Nanobody designs against a HicB-like antitoxin

The target was the HicB-like antitoxin of toxin-antitoxin system domain-containing protein from Ignavibacteria, possibly one domain of it.

Target sequence: MNDYLIVIEKTKTGFSAFSPDFPGCIATGKTKKDVERKINDALEFHIEGLKLEGESIPSPRSYSIYKKLSNEKRKTRVV

Starting nanobody, numbered sequentially: EVQLQASGGGLVQPGGSLRLSCAASGIIVDDYISSWYRQAPGKQREVVATITSDDLTAYQDSVEGRFTISRDMAKNTVYLQMNSLKPEDTAVYFCNAMSKDEGGRNYWGQGTQVTVSS

Structure prediction before any mutation:
Amino acid sequence: MNDYLIVIEKTKTGFSAFSPDFPGCIATGKTKKDVERKINDALEFHIEGLKLEGESIPSPRSYSIYKKLSNEKRKTRVV
Amino acid sequence: EVQLQASGGGLVQPGGSLRLSCAASGIIVDDYISSWYRQAPGKQREVVATITSDDLTAYQDSVEGRFTISRDMAKNTVYLQMNSLKPEDTAVYFCNAMSKDEGGRNYWGQGTQVTVSS
């Protein structure tokens, strides 16, 4: 249950990262590496909060990801 | 005031198609991360498709190849085209828009029921 999808997107001021399995869980940072660390920490903190409150933890899911490149799409699979 | 209005659900036979619409006001959908979630009775709410402001799309494997998320900037609307529907797709579908800014505010639409039954 540890393999949640992390989506990283460039923003005007840096990067944002989120997981579709955890709506509202998002991190921002100036570098991709920084935001990767921050989102992992945010997810761990959120999951611990859910456990302490006795709430269900979302199951990790497999996704197919498509990113627009020039004039074609590429299929990308992340687990 | 931000509002997301989801519509387009209904009763359909297996193999059929539906298109869900999520009309937004108070935000510009192109600036947000948009997702469709679904929740079947007794199950957790789960994401089925996501589209980012940079047009990256992600699909849960159970719907990949059958569902397509898209947006129309002129109508400020996010769509979910659902083809080859199966009984296991039966659920209440919710649209969501999430801010990319600090705080990660979420906005949820009302649910729209999709029922796939022979």

All structures and binding effects here were model predictions, and experiments might show otherwise.

Ser99Asp and Gly103Arg, in the nanobody's CDR3, were predicted to be severely damaging. Both original residues had only grazed target Ile26, with the glycine also near Gly24. The new design could not be placed confidently on the target, and such faint contacts did not explain why.

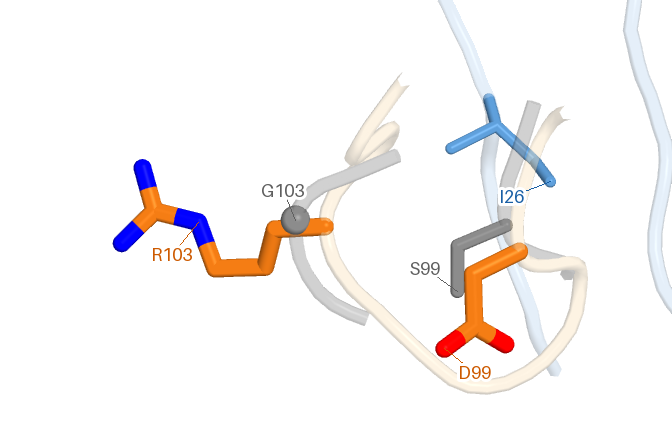
Ser99Asp and Gly103Arg by target Ile26, with old side chains gray, new ones orange and target residues blue. Throughout, dashed lines are the polar contacts of just the one model drawn; the text goes by what most predictions agree on, which may be fewer bonds.

Thr57Leu in CDR2 and Met98Gln in CDR3 were predicted to be advantageous and gave a new baseline. Leu57 kept the backbone hydrogen bond with target Tyr66 and added packing against that residue. Met98 had rested on target Phe18 and Gly24, whereas Gln98 hydrogen-bonded to the Gly24 backbone and touched Ile26. Binder Asp55 also gained backbone pairing with target Lys68. Either swap could have supplied the benefit.

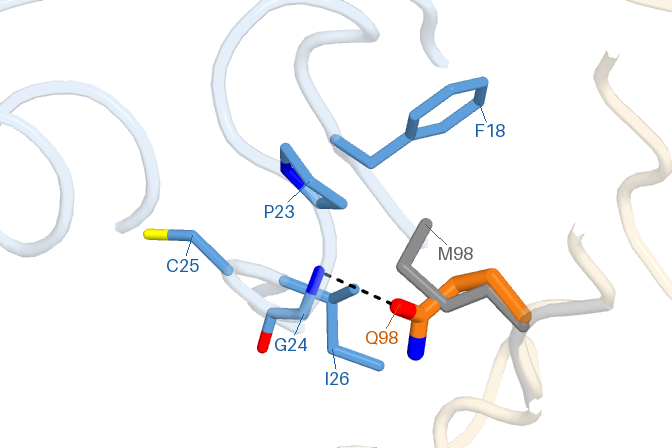
Met98Gln among target Phe18, Gly24 and Ile26.

With Leu57Thr, Gln98Trp and Asn106Ser, the nanobody was far less likely to bind, by the model. No reliable pose emerged. The swaps shortened the side chains lying against target Tyr66 and Gly24 and replaced the amide that bonded to Gly24 with a bulky ring. Since the starting design had docked with Thr57, that reversion alone seemed an unlikely cause.

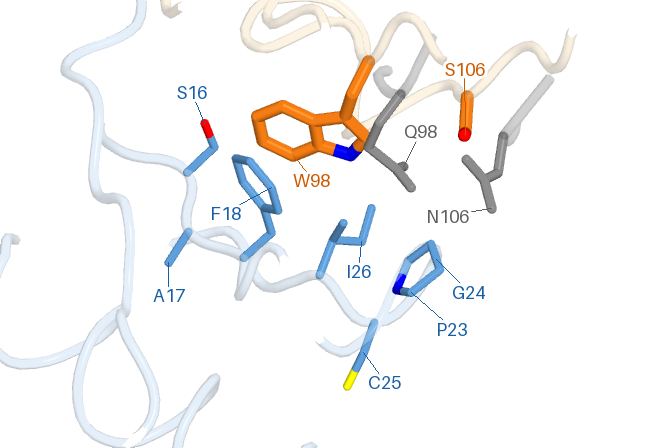
Gln98Trp and Asn106Ser near target Phe18, Pro23, Gly24 and Ile26.

Ser53Thr and Asp101Leu were predicted to be highly damaging. Binder Ser53 had hydrogen-bonded to target Glu9, while Asp101 had only brushed Ile26 and Thr28. Threonine retained a hydroxyl, so the absence of a convincing pose had no obvious explanation in the contacts.

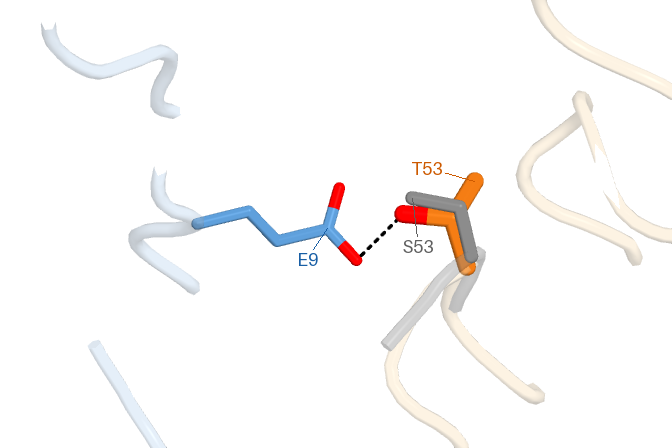
Ser53Thr beside target Glu9.

Thr52Val, Tyr59Gln and Glu102Asn made binding much less likely, by the model. Val52 lay against target Val7 and Phe18 but lacked the hydroxyl that had bonded to Glu9. Gln59 paired with the backbone of target Tyr63 instead of Ser64 and left Tyr66, suggesting that the binder strand had slipped. Asn102 still touched target Thr28 but lost the hydrogen bond to it.

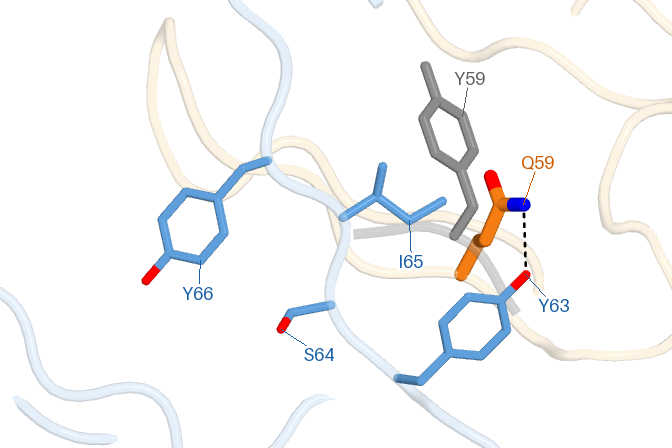
Tyr59Gln along target Tyr63, Ser64, Ile65 and Tyr66.

Asp54Pro and Gly103Ser were predicted to be tolerated, with no clear gain, so the baseline stayed. Binder Asp54 had made backbone hydrogen bonds to target Glu9 and Lys67, but had also held its negative charge near Glu9. Proline gave up both the bonds and the repulsion, which perhaps cancelled out. Ser103 made no lasting contact, where glycine had scarcely reached target Ile26.

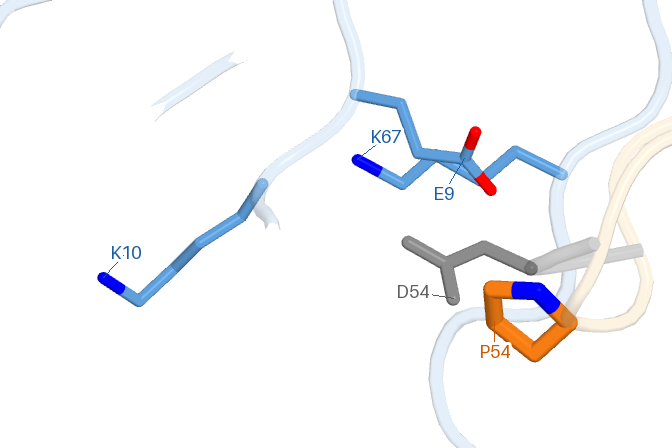
Asp54Pro near target Glu9, Lys10 and Lys67.

The design with Leu56Asp, Leu57Phe and Lys100Arg was far less likely to bind, by the model, and had no dependable pose. The leucines had covered target Ile65 and Tyr66, and the Lys100 backbone had bonded to target Ser16. Placing a carboxylate against nonpolar Ile65 was a plausible cost, though the other swaps could have contributed.

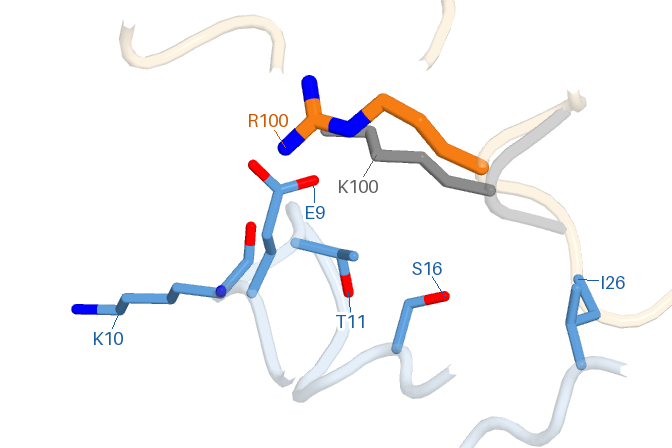
Lys100Arg, overlaid on the earlier pose, near target Glu9, Thr11 and Ser16.

Ala58Ile and Asn106Leu were predicted to be advantageous and were carried into the baseline. In CDR2, Ala58 had barely reached target Leu5, Ser64 and Ile65, whereas isoleucine packed against Tyr63 and Ile65. In CDR3, position 106 moved its contact from target Gly24 to Pro23. Together, the swaps probably buried more nonpolar surface.

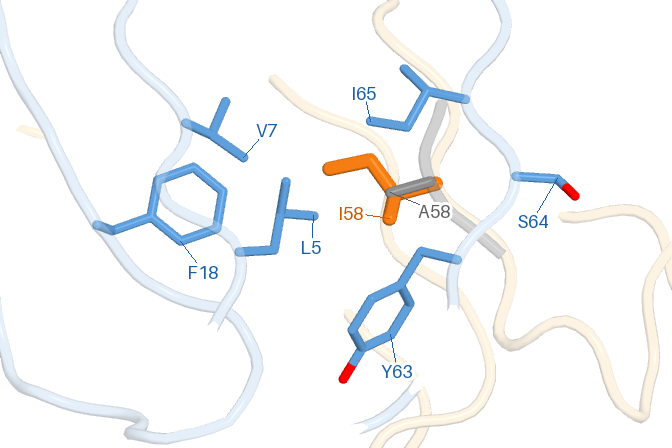
Ala58Ile among target Leu5, Tyr63, Ser64 and Ile65.

Ile28Thr and Asp30Ser, in CDR1, were predicted to be tolerated without improving on the baseline, and were not kept. Neither position held a steady contact with the target before or after, consistent with the neutral result.

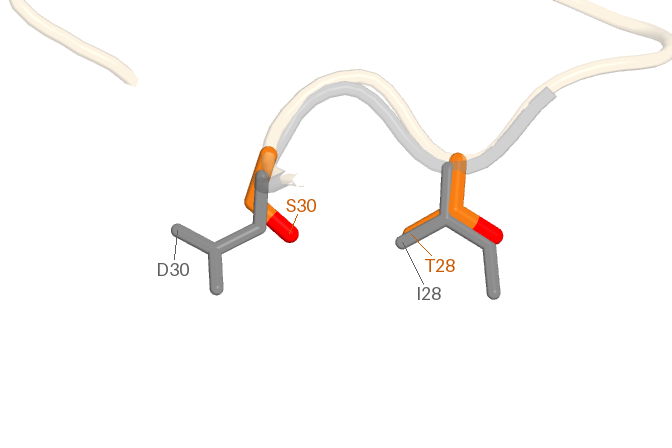
Ile28Thr and Asp30Ser, with no target residue close enough to draw.

Thr52Val and Glu102Tyr were predicted to be severely damaging. Binder Thr52 had hydrogen-bonded to target Glu9 and touched Phe18, while Glu102 had lain along Ala27 and Thr28 and bonded to the latter. The model found no trustworthy pose. Valine is about the size of threonine, so any harm at 52 probably came from losing the hydroxyl.

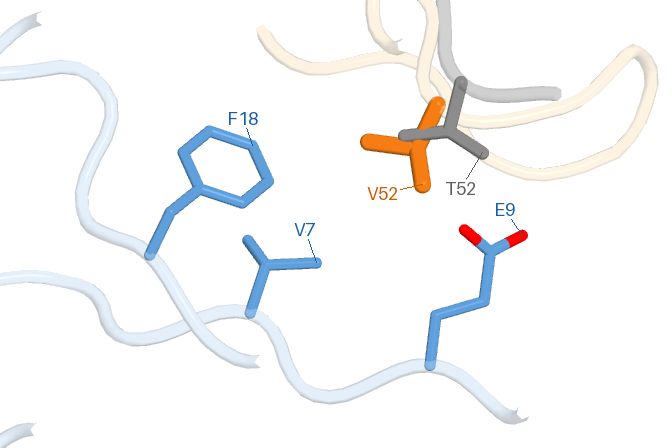
Thr52Val by target Val7, Glu9 and Phe18.

Asp30Ser, Asp54Gln and Lys100Tyr made binding more likely, by the model, and formed the next baseline. Gln54 removed the like charge beside target Glu9 and hydrogen-bonded to the backbone of Lys10, while its own backbone bonded to Lys67. Tyr100 traded lysine's salt bridge with target Glu9 for a hydrogen bond, kept the backbone bond to Ser16 and added packing there. Ser30 remained out of contact, so the benefit probably arose around Glu9.

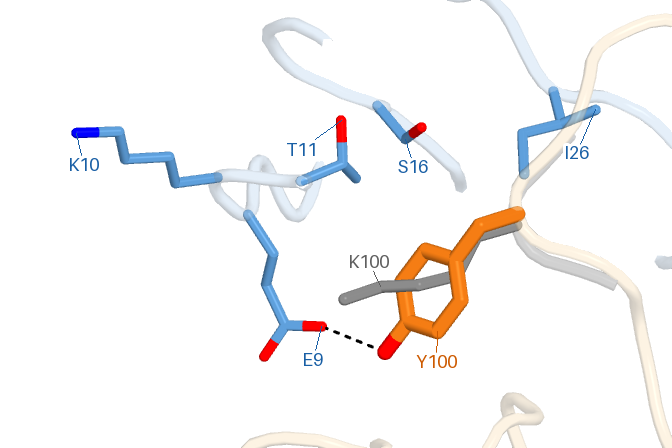
Lys100Tyr near target Glu9, Thr11 and Ser16.

By the model, Thr52Trp with Leu56Asp left the nanobody much less likely to bind. No confident pose was found. Tryptophan may have been too large for threonine's place between target Glu9 and Phe18, and aspartate again replaced the leucine covering target Ile65.

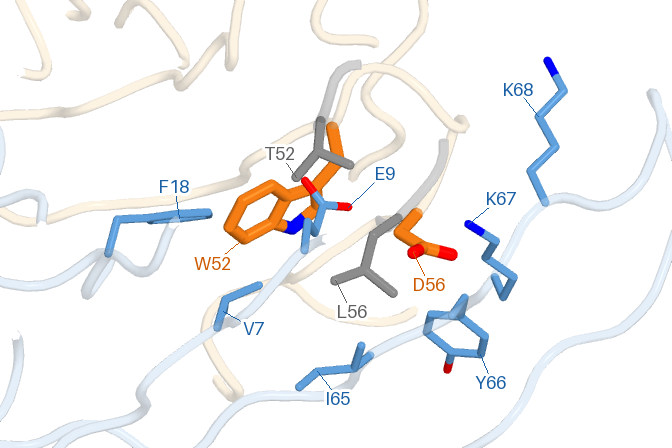
Thr52Trp and Leu56Asp, overlaid on the earlier pose, near target Glu9, Phe18 and Ile65.

Asp55Gly and Glu102Pro were predicted to be tolerated, and the baseline was unchanged. Gly55 lost aspartate's backbone pairing and packing with target Lys68. Pro102 rested on target Ala27 and Thr28, without glutamate's hydrogen bond to Thr28 or its salt bridge with Lys38. These polar contacts therefore appeared dispensable, although new packing of binder Ile58 on target Val7 may have compensated.

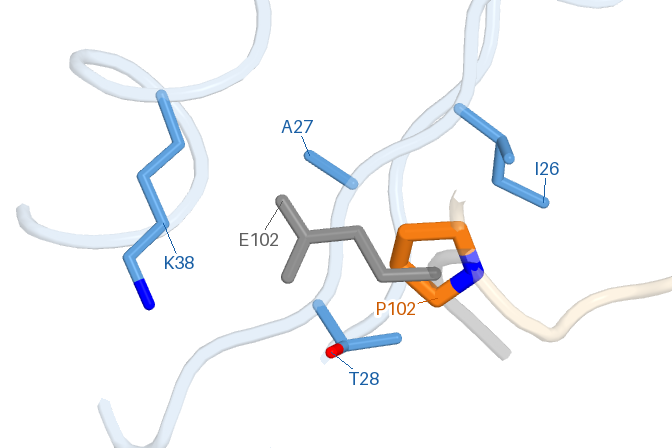
Glu102Pro by target Ala27, Thr28 and Lys38.

The CDR3 swaps Asn96Tyr and Leu106Ala were predicted to be tolerated but offered no clear advantage and were not adopted. Ala106 lost leucine's contact with target Pro23. Tyr96 packed against that proline, which asparagine had hardly reached, and bonded to the target Gly24 backbone. One position seemingly took over the other's role.

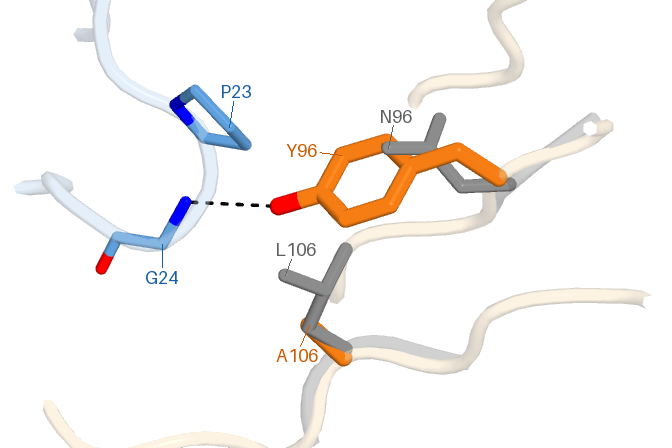
Asn96Tyr and Leu106Ala by target Pro23 and Gly24.

Thr52Tyr and Gln98Ile were predicted to be strongly damaging. They replaced the side chains that had hydrogen-bonded to target Glu9 and the Gly24 backbone, and the design had no credible pose. Tyrosine's hydroxyl sits much farther out than threonine's, and isoleucine has no polar group to offer.

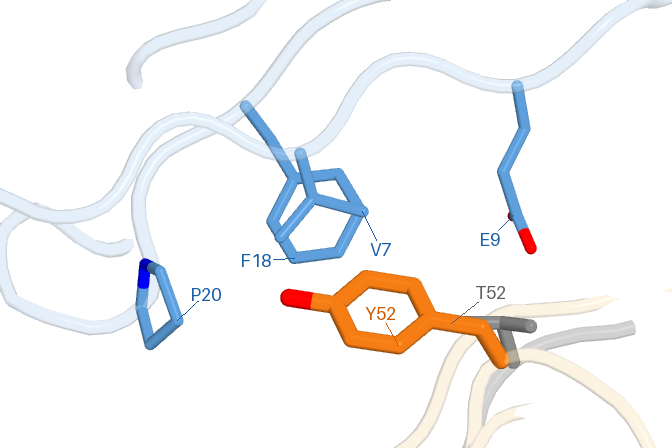
Thr52Tyr, overlaid on the earlier pose, near target Val7, Glu9 and Phe18.

With Ser34Met in CDR1 and Arg105Gly in CDR3, the nanobody was more likely to bind, by the model, and this design became the baseline. Neither position made steady target contact before or after. Elsewhere, binder Gln44 gained a hydrogen bond to target Ser59, Ile58 reached Leu5 and Glu102 reached Ile26, while binder Thr50 left Phe18. An indirect effect on loop shape was possible, but the contacts did not establish it.

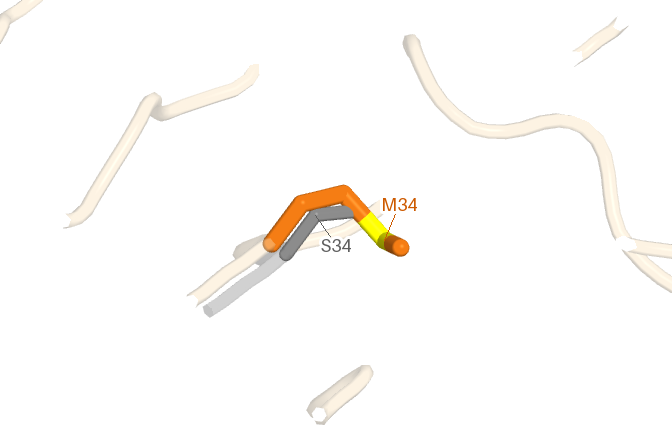
Ser34Met, with no target residue close enough to draw.

Tyr100Gln and Glu102Tyr were predicted to be damaging. Gln100 hydrogen-bonded to target Glu9 and Ser16 but lacked the ring's packing against them. Tyr102 only skimmed target Thr28, losing glutamate's hydrogen bonds, its salt bridge with Lys38 and its fit along Ile26 and Ala27. Since proline had been tolerated at 102, lost packing seemed a better explanation than lost charge.

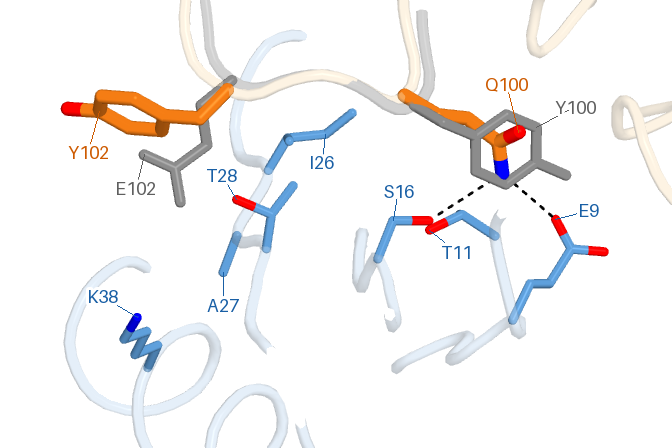
Tyr100Gln and Glu102Tyr near target Glu9, Ser16, Thr28 and Lys38.

Thr50Leu, Tyr59Lys and Gln98Ala made binding less likely, by the model. Leu50 reached target Phe18 and Pro20, where threonine had no steady contact. Lys59 preserved the backbone pairing with target Ser64 and the packing on Tyr66. Ala98 lost the hydrogen bond to target Gly24, the most visible cost, though it was not tested alone.

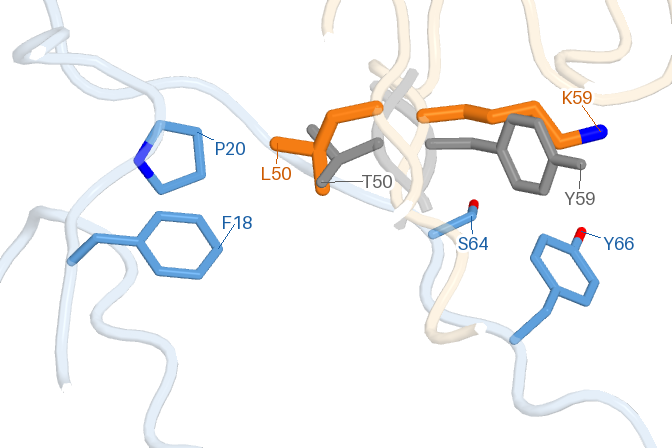
Tyr59Lys and Thr50Leu near target Phe18, Pro20, Ser64 and Tyr66.

The best design overall carried Asp30Ser, Ser34Met, Asp54Gln, Thr57Leu, Ala58Ile, Met98Gln, Lys100Tyr, Arg105Gly and Asn106Leu. By the model, it was far more likely to bind than the starting nanobody, and its interface was confidently predicted.

Its sequence: EVQLQASGGGLVQPGGSLRLSCAASGIIVSDYIMSWYRQAPGKQREVVATITSQDLLIYQDSVEGRFTISRDMAKNTVYLQMNSLKPEDTAVYFCNAQSYDEGGGLYWGQGTQVTVSS

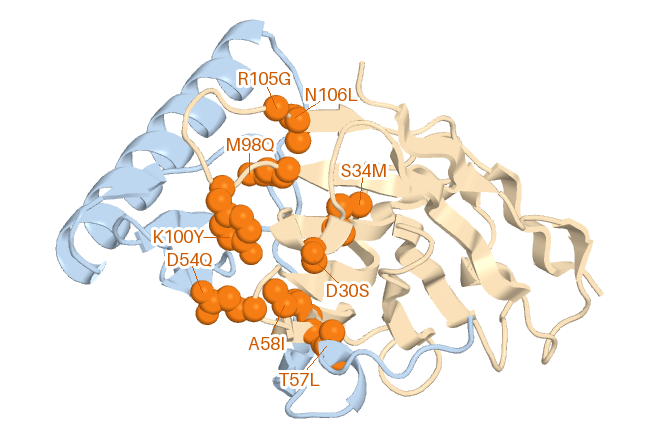
The whole final complex, with the target pale blue, the binder pale orange and side chains that differ from the start as orange spheres.

The predictions favored a binder whose residues 55, 57, 59 and 61 paired backbone to backbone with target Lys68, Tyr66, Ser64 and Ser62. Along that strand, they favored nonpolar Leu56, Leu57 and Ile58 over target Ile65, Tyr66, Tyr63 and Leu5. Around target Glu9, they preferred neutral hydrogen-bonding side chains: small Thr52, Gln54 and aromatic Tyr100. They also favored binder Gln98 at the target Gly24 backbone, a sizeable side chain at 106 or 96 over Pro23, and glutamate or proline at 102 against Ala27 and Thr28. Binder Ile33 on target Phe18 and the framework contacts, including Tyr37 with Pro20 and Glu46 with Arg61, were present in both the starting and best designs but were never varied.

The predictions argued against valine or large rings at binder position 52, aspartate at 56, tryptophan, isoleucine or alanine at 98, and tyrosine or asparagine at 102. Every design combined several swaps, so these preferences remained inferences from shared outcomes.